Student: The target is a bacterial toxin of the RelE/ParE family, from a type II toxin-antitoxin system. The site takes in its N-terminal strand, the neighbouring helices and strands from later in the chain, and the binder is a nanobody.

The target sequence is: MSYQVLVGHEAEKTIVKLDRTTAGRIRDQIRKIAANPFDPRISNQLKMTPEKRYSRVGDWRIVYEVNEIQKVIDVSAVQHRSRVYKELKK

The starting nanobody is: EVQLVESGGGLVQPGRSLTLSCAASGSTLGGYPLGWYRQAPGKQRELVAAISRSYIQYADSVKGRFTISRDNAKNSIYLQMNSLRPEDTALYYCARHERGKRIKVYWGQGTQVTVSS

Predicted starting complex, target first:
């Protein structure tokens, strides 16, 4: 089963600024999420926003939400581990 | 408000190629997630290919045969379909997704592709 991935504006801004290798690894992980967005080996529920999930690629997190009705995965953010820490302090 | 018009469909033999076009008016395609979908008689509409600024996605059944592209200056997207098979026969739609409280989708009216001997 394959979901359509919608990459949000903030996630787009982050991905286009990454080096080619890191961006490629993130895109590869997005393909895995699209194939099985609830696979427990790659998907985790966010504690603070339980409707959202995340997947890790090195020091990066892909934050997304699954719309089962439309069969869409909405990627809202691609965040470096250090940036997530700063946003949590806010 | 945005209007999407697909073109380029037709009747072709298996193994041949077609290029579909989708032109937008009333609003820009730039900055929005875009895609091609298809629906065969009696089946649900399915994703064929999607494109965003940083990501391109294909259905497994068309990967390696179809190519999605975008020309923002012409406010258009395209689907190059190579090595066509009878199972590719469908009404093909383009779509523009818009984020909000819920995902809103703007659809074209579709263009028919028929692959038959």
């Amino acid at each position: 089963m394959s979901y359509q991935v919608l990459v949000g504006h903030e996630a787009e801004k982050t991905i286009v600024k990454l080096d080619r290798t890191t961006a490629g690894r993130i895109r590869d992980q997005i393909r895995k999420i699209a194939a099985n967005p609830f696979d427990p080996r790659i998907s985790n529920q966010l504690k603070m926003t339980p409707e959202k999930r995340y997947s890790r690629v090195g020091d990066w997190r892909i934050v997304y939400e699954v719309n089962e009705i439309q069969k869409v995965i909405d990627v809202s953010a691609v965040q470096h581990r250090s940036r997530v820490y700063k946003e949590l302090k806010k | 408000e945005v209007q999407l018009v697909e073109s380029g469909g037709g009747l072709v033999q298996p193994g041949r190629s077609l290029t579909l076009s989708c032109a937008a008016s009333g609003s820009t395609l730039g900055g929005y997630p875009l895609g091609w979908y298809r629906q065969a008689p009696g089946k649900q509409r399915e994703l064929v290919a999607a494109i965003s600024r940083s990501y391109i996605q294909y259905a497994d059944s068309v990967k390696g045969r179809f190519t999605i592209s975008r020309d923002n200056a012409k406010n258009s997207i395209y689907l190059q379909m190579n090595s066509l098979r009878p199972e590719d026969t469908a009404l093909y739609y383009c779509a523009r997704h818009e984020r909000g409280k819920r995902i809103k989708v703007y659809w074209g009216q579709g263009t028919q592709v028929t692959v038959s001997s």

How should I judge each mutant?

Tutor: Compare it with the reference, meaning the best design so far. All the structures and binding effects we discuss are computed predictions, not measurements.

Student: What does Q57W do in the binder's CDR2?

Tutor: Predicted binding is weaker. Q57 hydrogen-bonds to the backbone of target Y3 and V5. The mutant cannot be placed reliably, so its contacts are unknown, though the large indole may fit poorly beside that strand. The starting design remains the reference.

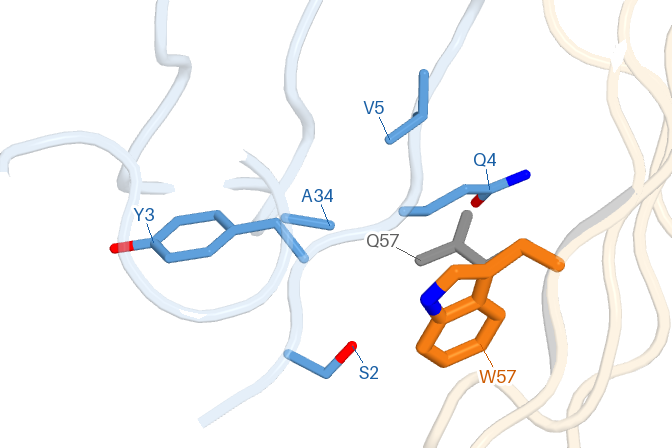
Q57W is overlaid on the reference pose near target Y3, Q4 and V5, with the old side chain gray, the new one orange and target residues blue. Throughout, dashed lines are the polar contacts of just the one model drawn; the text follows the consensus of the predictions, so the two can differ.

Student: And S52T, also in CDR2?

Tutor: That is a predicted gain. Threonine keeps serine's hydrogen bond to target E12 and also touches target V7, which binder Y55 stops contacting. The added methyl probably supplies nonpolar contact while the hydroxyl does its old job. S52T is carried forward.

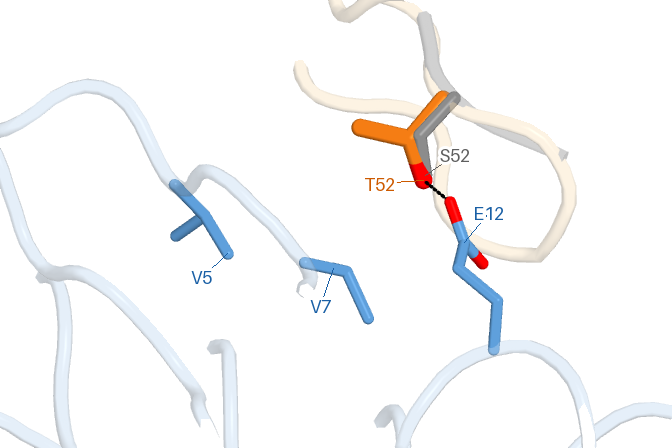
S52T is shown with target V5, V7 and E12.

Student: What about S54V+Y55I in the same loop?

Tutor: Predicted affinity is much higher. V54 gives up serine's hydrogen bonds to target E12 and nestles against target V7, E12 and I15, keeping a backbone bond to R27. I55 retains tyrosine's contacts with target R27, I30 and R31, but not V5.

Nearby, binder R53 trades a backbone bond to target E12 for a salt bridge, binder L34 and I56 gain backbone bonds to target Q4 and R31 respectively, and binder T52 loses its contacts. Compact hydrophobic side chains seem to suit this patch between strand and helices, though neither swap can be credited alone. Both enter the reference.

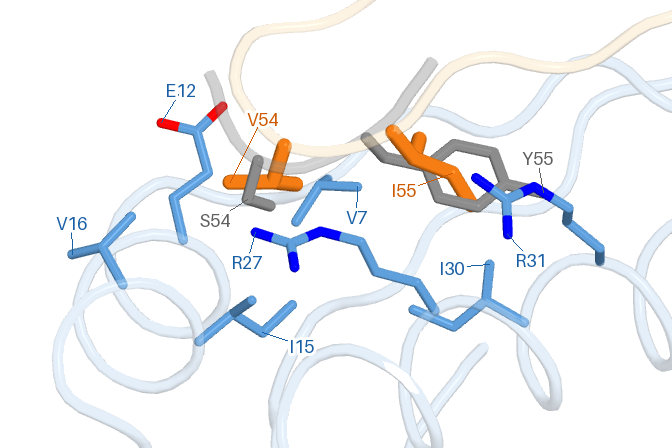
S54V+Y55I is shown among target V7, E12, I15, R27, I30 and R31.

Student: How does H97F+R102P+V105I fare in CDR3?

Tutor: It is predicted to be beneficial. H97 touches target L6, whereas F97 spans Q4, L6 and V72. Neither arginine nor proline at binder position 102 makes a lasting contact, and position 105 only grazes target Q70 either way. Binder K101 gains a salt bridge to target E65, while some contacts with target Q4 and Q70 disappear. Phenylalanine may cover the nonpolar strand surface better, but the swaps are not separated. All three are kept.

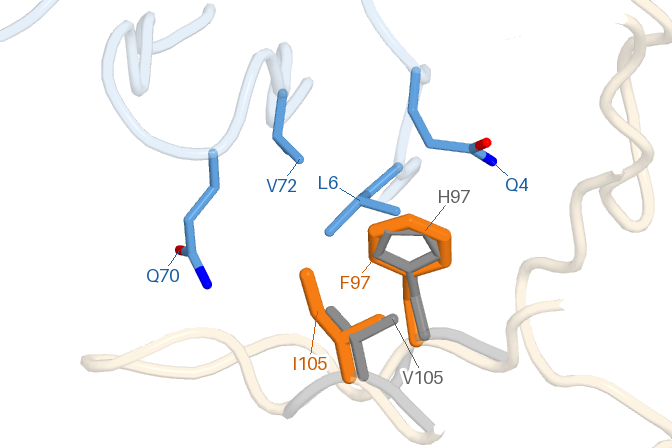
H97F and V105I are shown with target Q4, L6, Q70 and V72.

Student: What happens with P33W+R53K, in CDR1 and CDR2?

Tutor: There is a large predicted loss. W33 keeps proline's contact with target L6 and adds V7. K53 still touches target E12 but lacks arginine's salt bridge, and binder I55 loses target R27. Replacing a small, rigid proline with tryptophan could disturb the loop's fit, although this pair cannot tell us which swap is responsible. The reference stands.

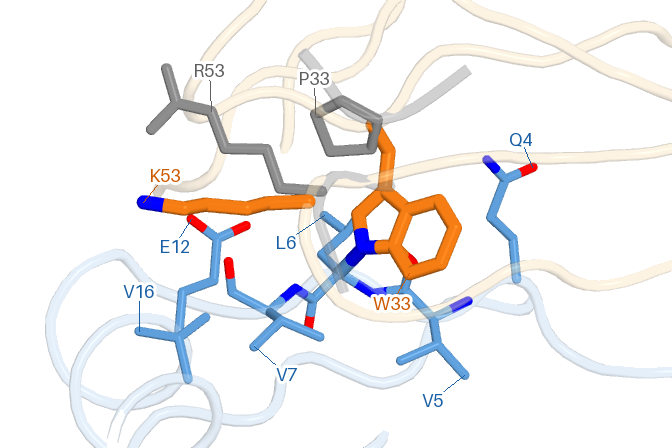
P33W+R53K is shown beside target L6, V7 and E12.

Student: And Q57M+F97S?

Tutor: Predicted affinity is lower, so neither is kept. M57 touches target V5, R31 and A34 but lacks glutamine's bonds to the target backbone. S97 hydrogen-bonds to target Q4 in place of phenylalanine's broad contact with Q4, L6 and V72. Uncovering that nonpolar surface is a plausible cost, though either swap may contribute.

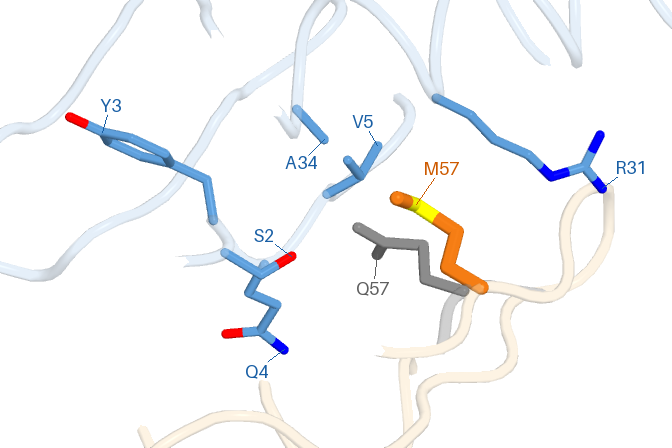
Q57M is shown with target Y3, V5, R31 and A34.

Student: What does Q57W do in the current reference?

Tutor: It is predicted to be deleterious here too, and is set aside. W57 rests against target S2 and R31, losing glutamine's backbone bonds to Y3 and V5. Binder Y37 also loses its hydrogen bond to target Q4, suggesting that the ring's bulk disturbs its neighbours.

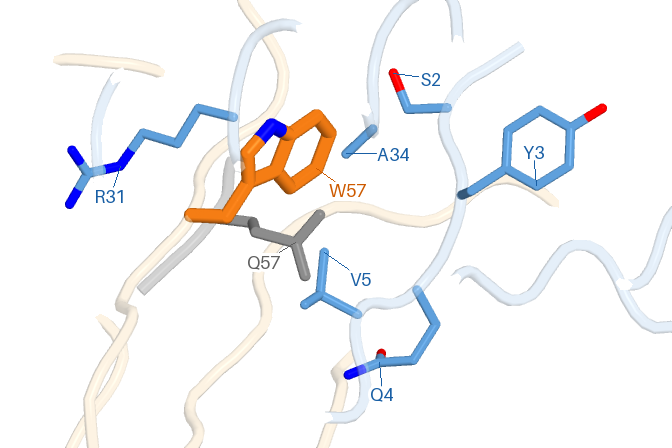
Q57W is shown near target S2, Y3, Q4, V5 and R31.

Student: How about Q57T+I103V, in CDR2 and CDR3?

Tutor: Predicted binding is about the same. T57 only brushes target V5 and R31, without glutamine's hydrogen bonds, so those bonds appear dispensable. V103 keeps isoleucine's contact with target L6 and its backbone bond to Q70, but leans on Q70 instead of V72. The reference is unchanged.

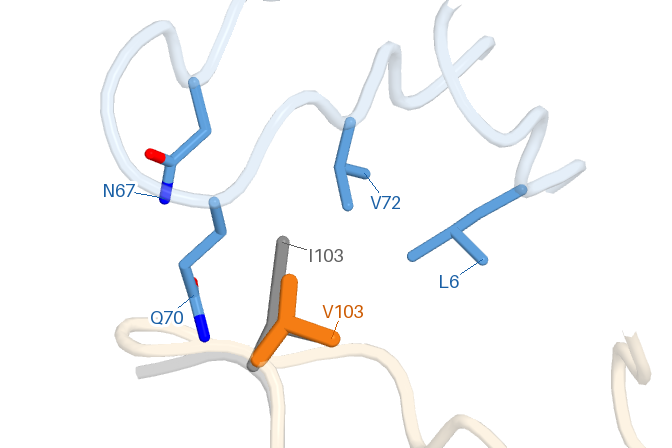
I103V is shown with target L6, N67, Q70 and V72.

Student: What comes of K101Y in CDR3?

Tutor: It is predicted to be neutral. Lysine's salt bridge to target E65 becomes a hydrogen bond from tyrosine, so a positive charge does not seem necessary there. The reference keeps K101.

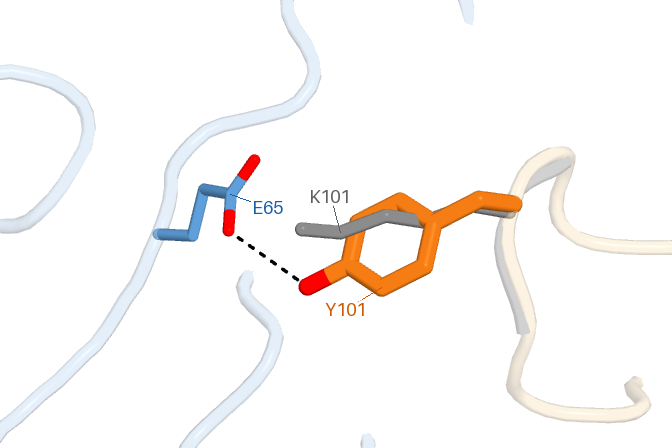
K101Y is shown beside target E65.

Student: And V54W, back in CDR2?

Tutor: That gives a predicted loss. W54 keeps valine's contacts with target V7, E12 and I15, adds V16 and hydrogen-bonds to E12. However, the backbone bond to target R27 goes, and binder R53 no longer lies against E12. The larger ring may shift the loop, so touching more residues need not mean a better fit. V54 stays.

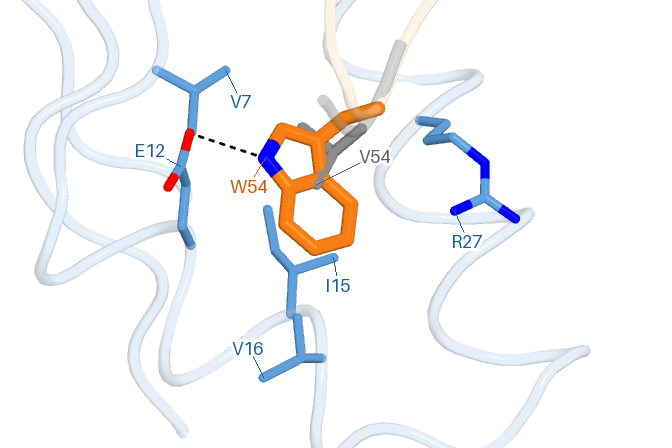
V54W is shown among target V7, E12, I15, V16 and R27.

Student: What does I103V do by itself?

Tutor: Predicted affinity is essentially unchanged, and I103 stays. The shorter side chain again exchanges target V72 for Q70, while contact with target L6 and the backbone bond to Q70 persist. This suggests that Q57T is also close to neutral in the earlier pair.

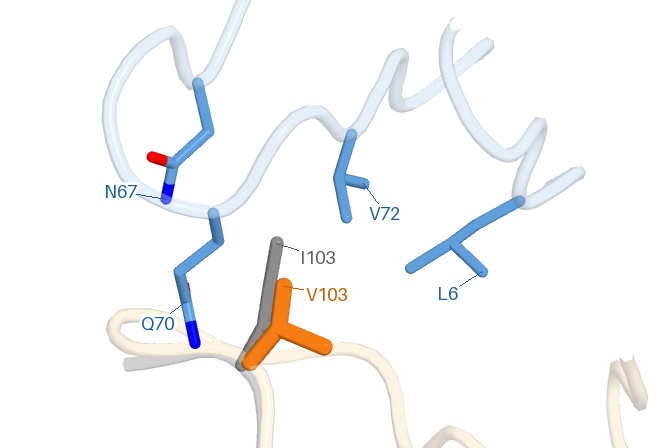
I103V alone is shown near target L6, Q70 and V72.

Student: What about A50L, at the start of CDR2?

Tutor: Predicted binding is much weaker. Alanine scarcely reaches target Q4, while leucine presses against Q4 and V5. Meanwhile binder Q57 loses its packing against target V5, and binder F97 loses target Q4 and V72. Leucine probably acts as a wedge, holding its neighbours off the strand. The reference keeps alanine.

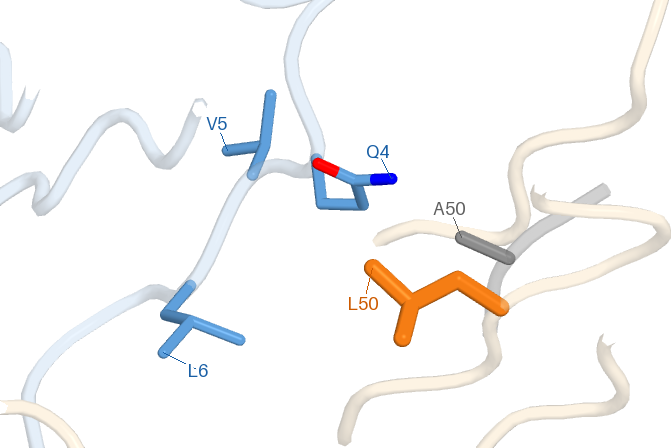
A50L is shown against target Q4, V5 and L6.

Student: How does L34N+V54Y+I55E fare, across CDR1 and CDR2?

Tutor: It is predicted to be strongly deleterious and is dropped. In the reference, L34 skims target Q4, V54 sits against target V7, E12 and I15, and I55 meets target R27 and I30. The mutant has no trustworthy pose, so no new contacts can explain the result. Tyrosine may be too large, glutamate may be poorly suited beside target I30, and asparagine may unsettle the nanobody's core.

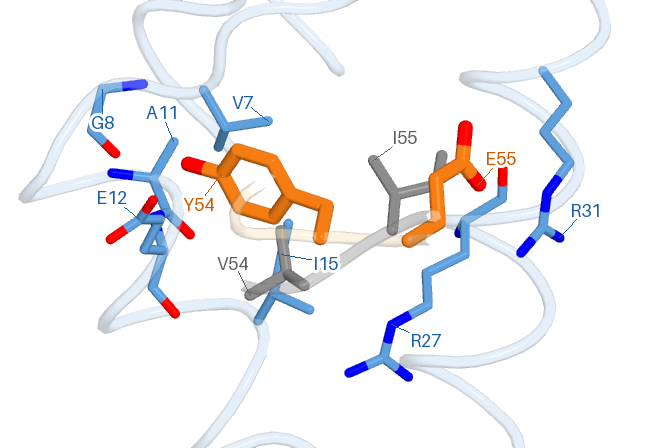
V54Y and I55E are overlaid on the reference pose near target V7, E12, I15, R27 and R31.

Student: And I55L+Q57L?

Tutor: There is no clear predicted gain or loss. L55 keeps isoleucine's contacts with target R27 and I30 and adds V5 and R31. L57 touches target V5 and R31 without glutamine's hydrogen bonds, and binder Y37 loses its bond to target Q4. Extra nonpolar contact may offset the lost polar bonds. The reference holds.

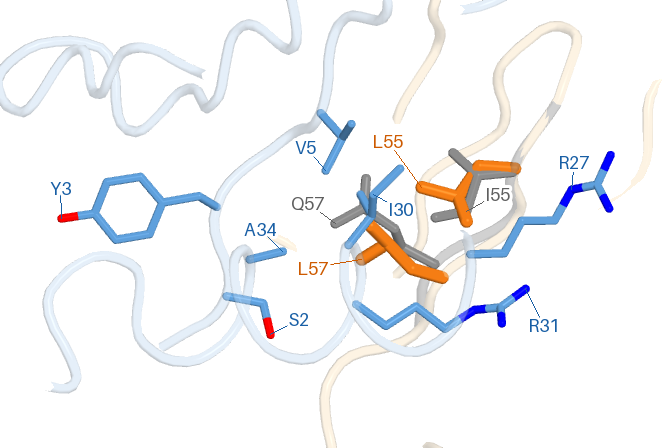
I55L+Q57L is shown with target Y3, V5, R27, I30 and R31.

Student: What is the effect of R53K+F97I?

Tutor: The pair is predicted to be neutral and is not adopted. K53 touches target E12 without the salt bridge, and I97 covers target Q4 and L6 but not V72. Binder A50 and Q57 gain contact with target Q4. An aliphatic side chain thus seems adequate at 97. Since R53K is tolerated here, P33W becomes the likelier cause of the earlier large predicted loss, though it is not isolated.

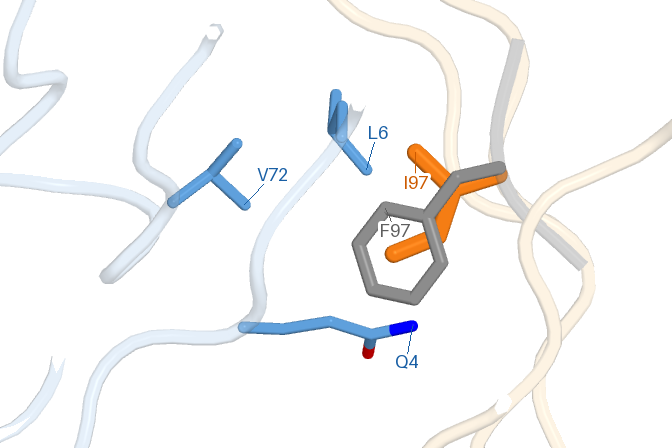
F97I is shown with target Q4, L6 and V72.

Student: What about K101P+I103T?

Tutor: Predicted binding stays about level, and so the reference remains. P101 loses the salt bridge to target E65. T103 loses isoleucine's contacts with target L6 and V72 but keeps the backbone bond to Q70. That bond survives every swap at 103, which may explain the position's tolerance.

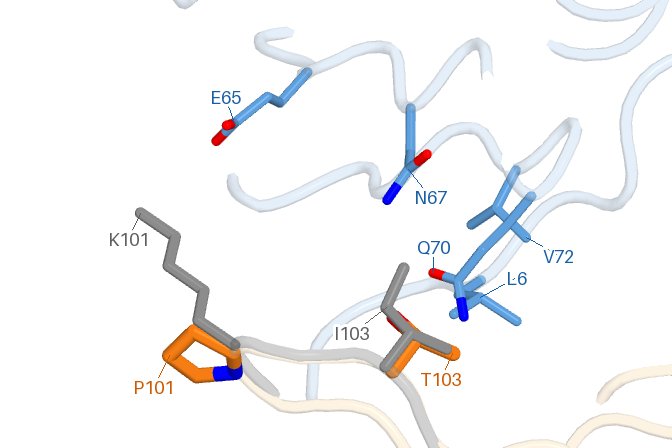
K101P+I103T is shown near target L6, E65, Q70 and V72.

Student: Which design is best overall?

Tutor: The one carrying S52T+S54V+Y55I+H97F+R102P+V105I. Its predicted binding is much stronger than the starting design's, and its interface is modelled with confidence.

Its sequence is: EVQLVESGGGLVQPGRSLTLSCAASGSTLGGYPLGWYRQAPGKQRELVAAITRVIIQYADSVKGRFTISRDNAKNSIYLQMNSLRPEDTALYYCARFERGKPIKIYWGQGTQVTVSS

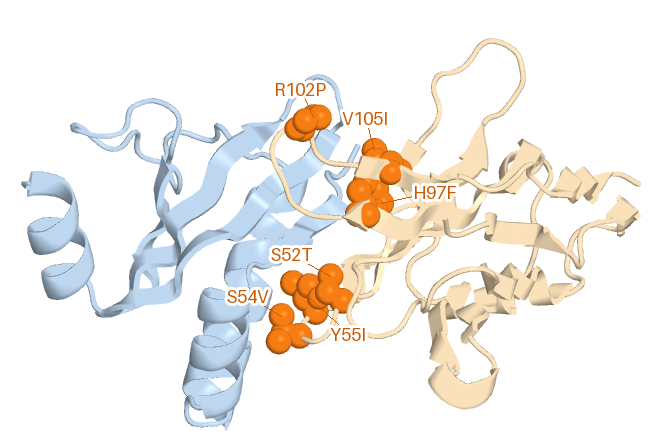
The whole final complex is shown with the target pale blue, the binder pale orange and the side chains that differ from the start as orange spheres.

Student: So what does this target want from a binder?

Tutor: The predictions favor compact hydrophobic side chains in CDR2: valine at 54 against target V7 and I15, and isoleucine or leucine at 55 against target R27 and I30. They also favor threonine at binder position 52, although its direct contacts do not persist, and phenylalanine or isoleucine at 97 over target Q4 and L6.

Around these, the backbone at binder positions 54, 56 and 103 bonds to target R27, R31 and Q70 respectively. Binder Y37 bonds to target Q4 and binder R99 pairs with target D74, though no swap probes either. The salt bridges from binder positions 53 and 101 appear replaceable, and position 57 accepts glutamine, threonine or leucine in the combinations seen.

Above all, the predictions favor avoiding excess bulk in the binder: keep 50 small and keep tryptophan out of 54 and 57. More tentatively, retain proline at 33 and avoid combining polar swaps at 34 and 55 with a large ring at 54.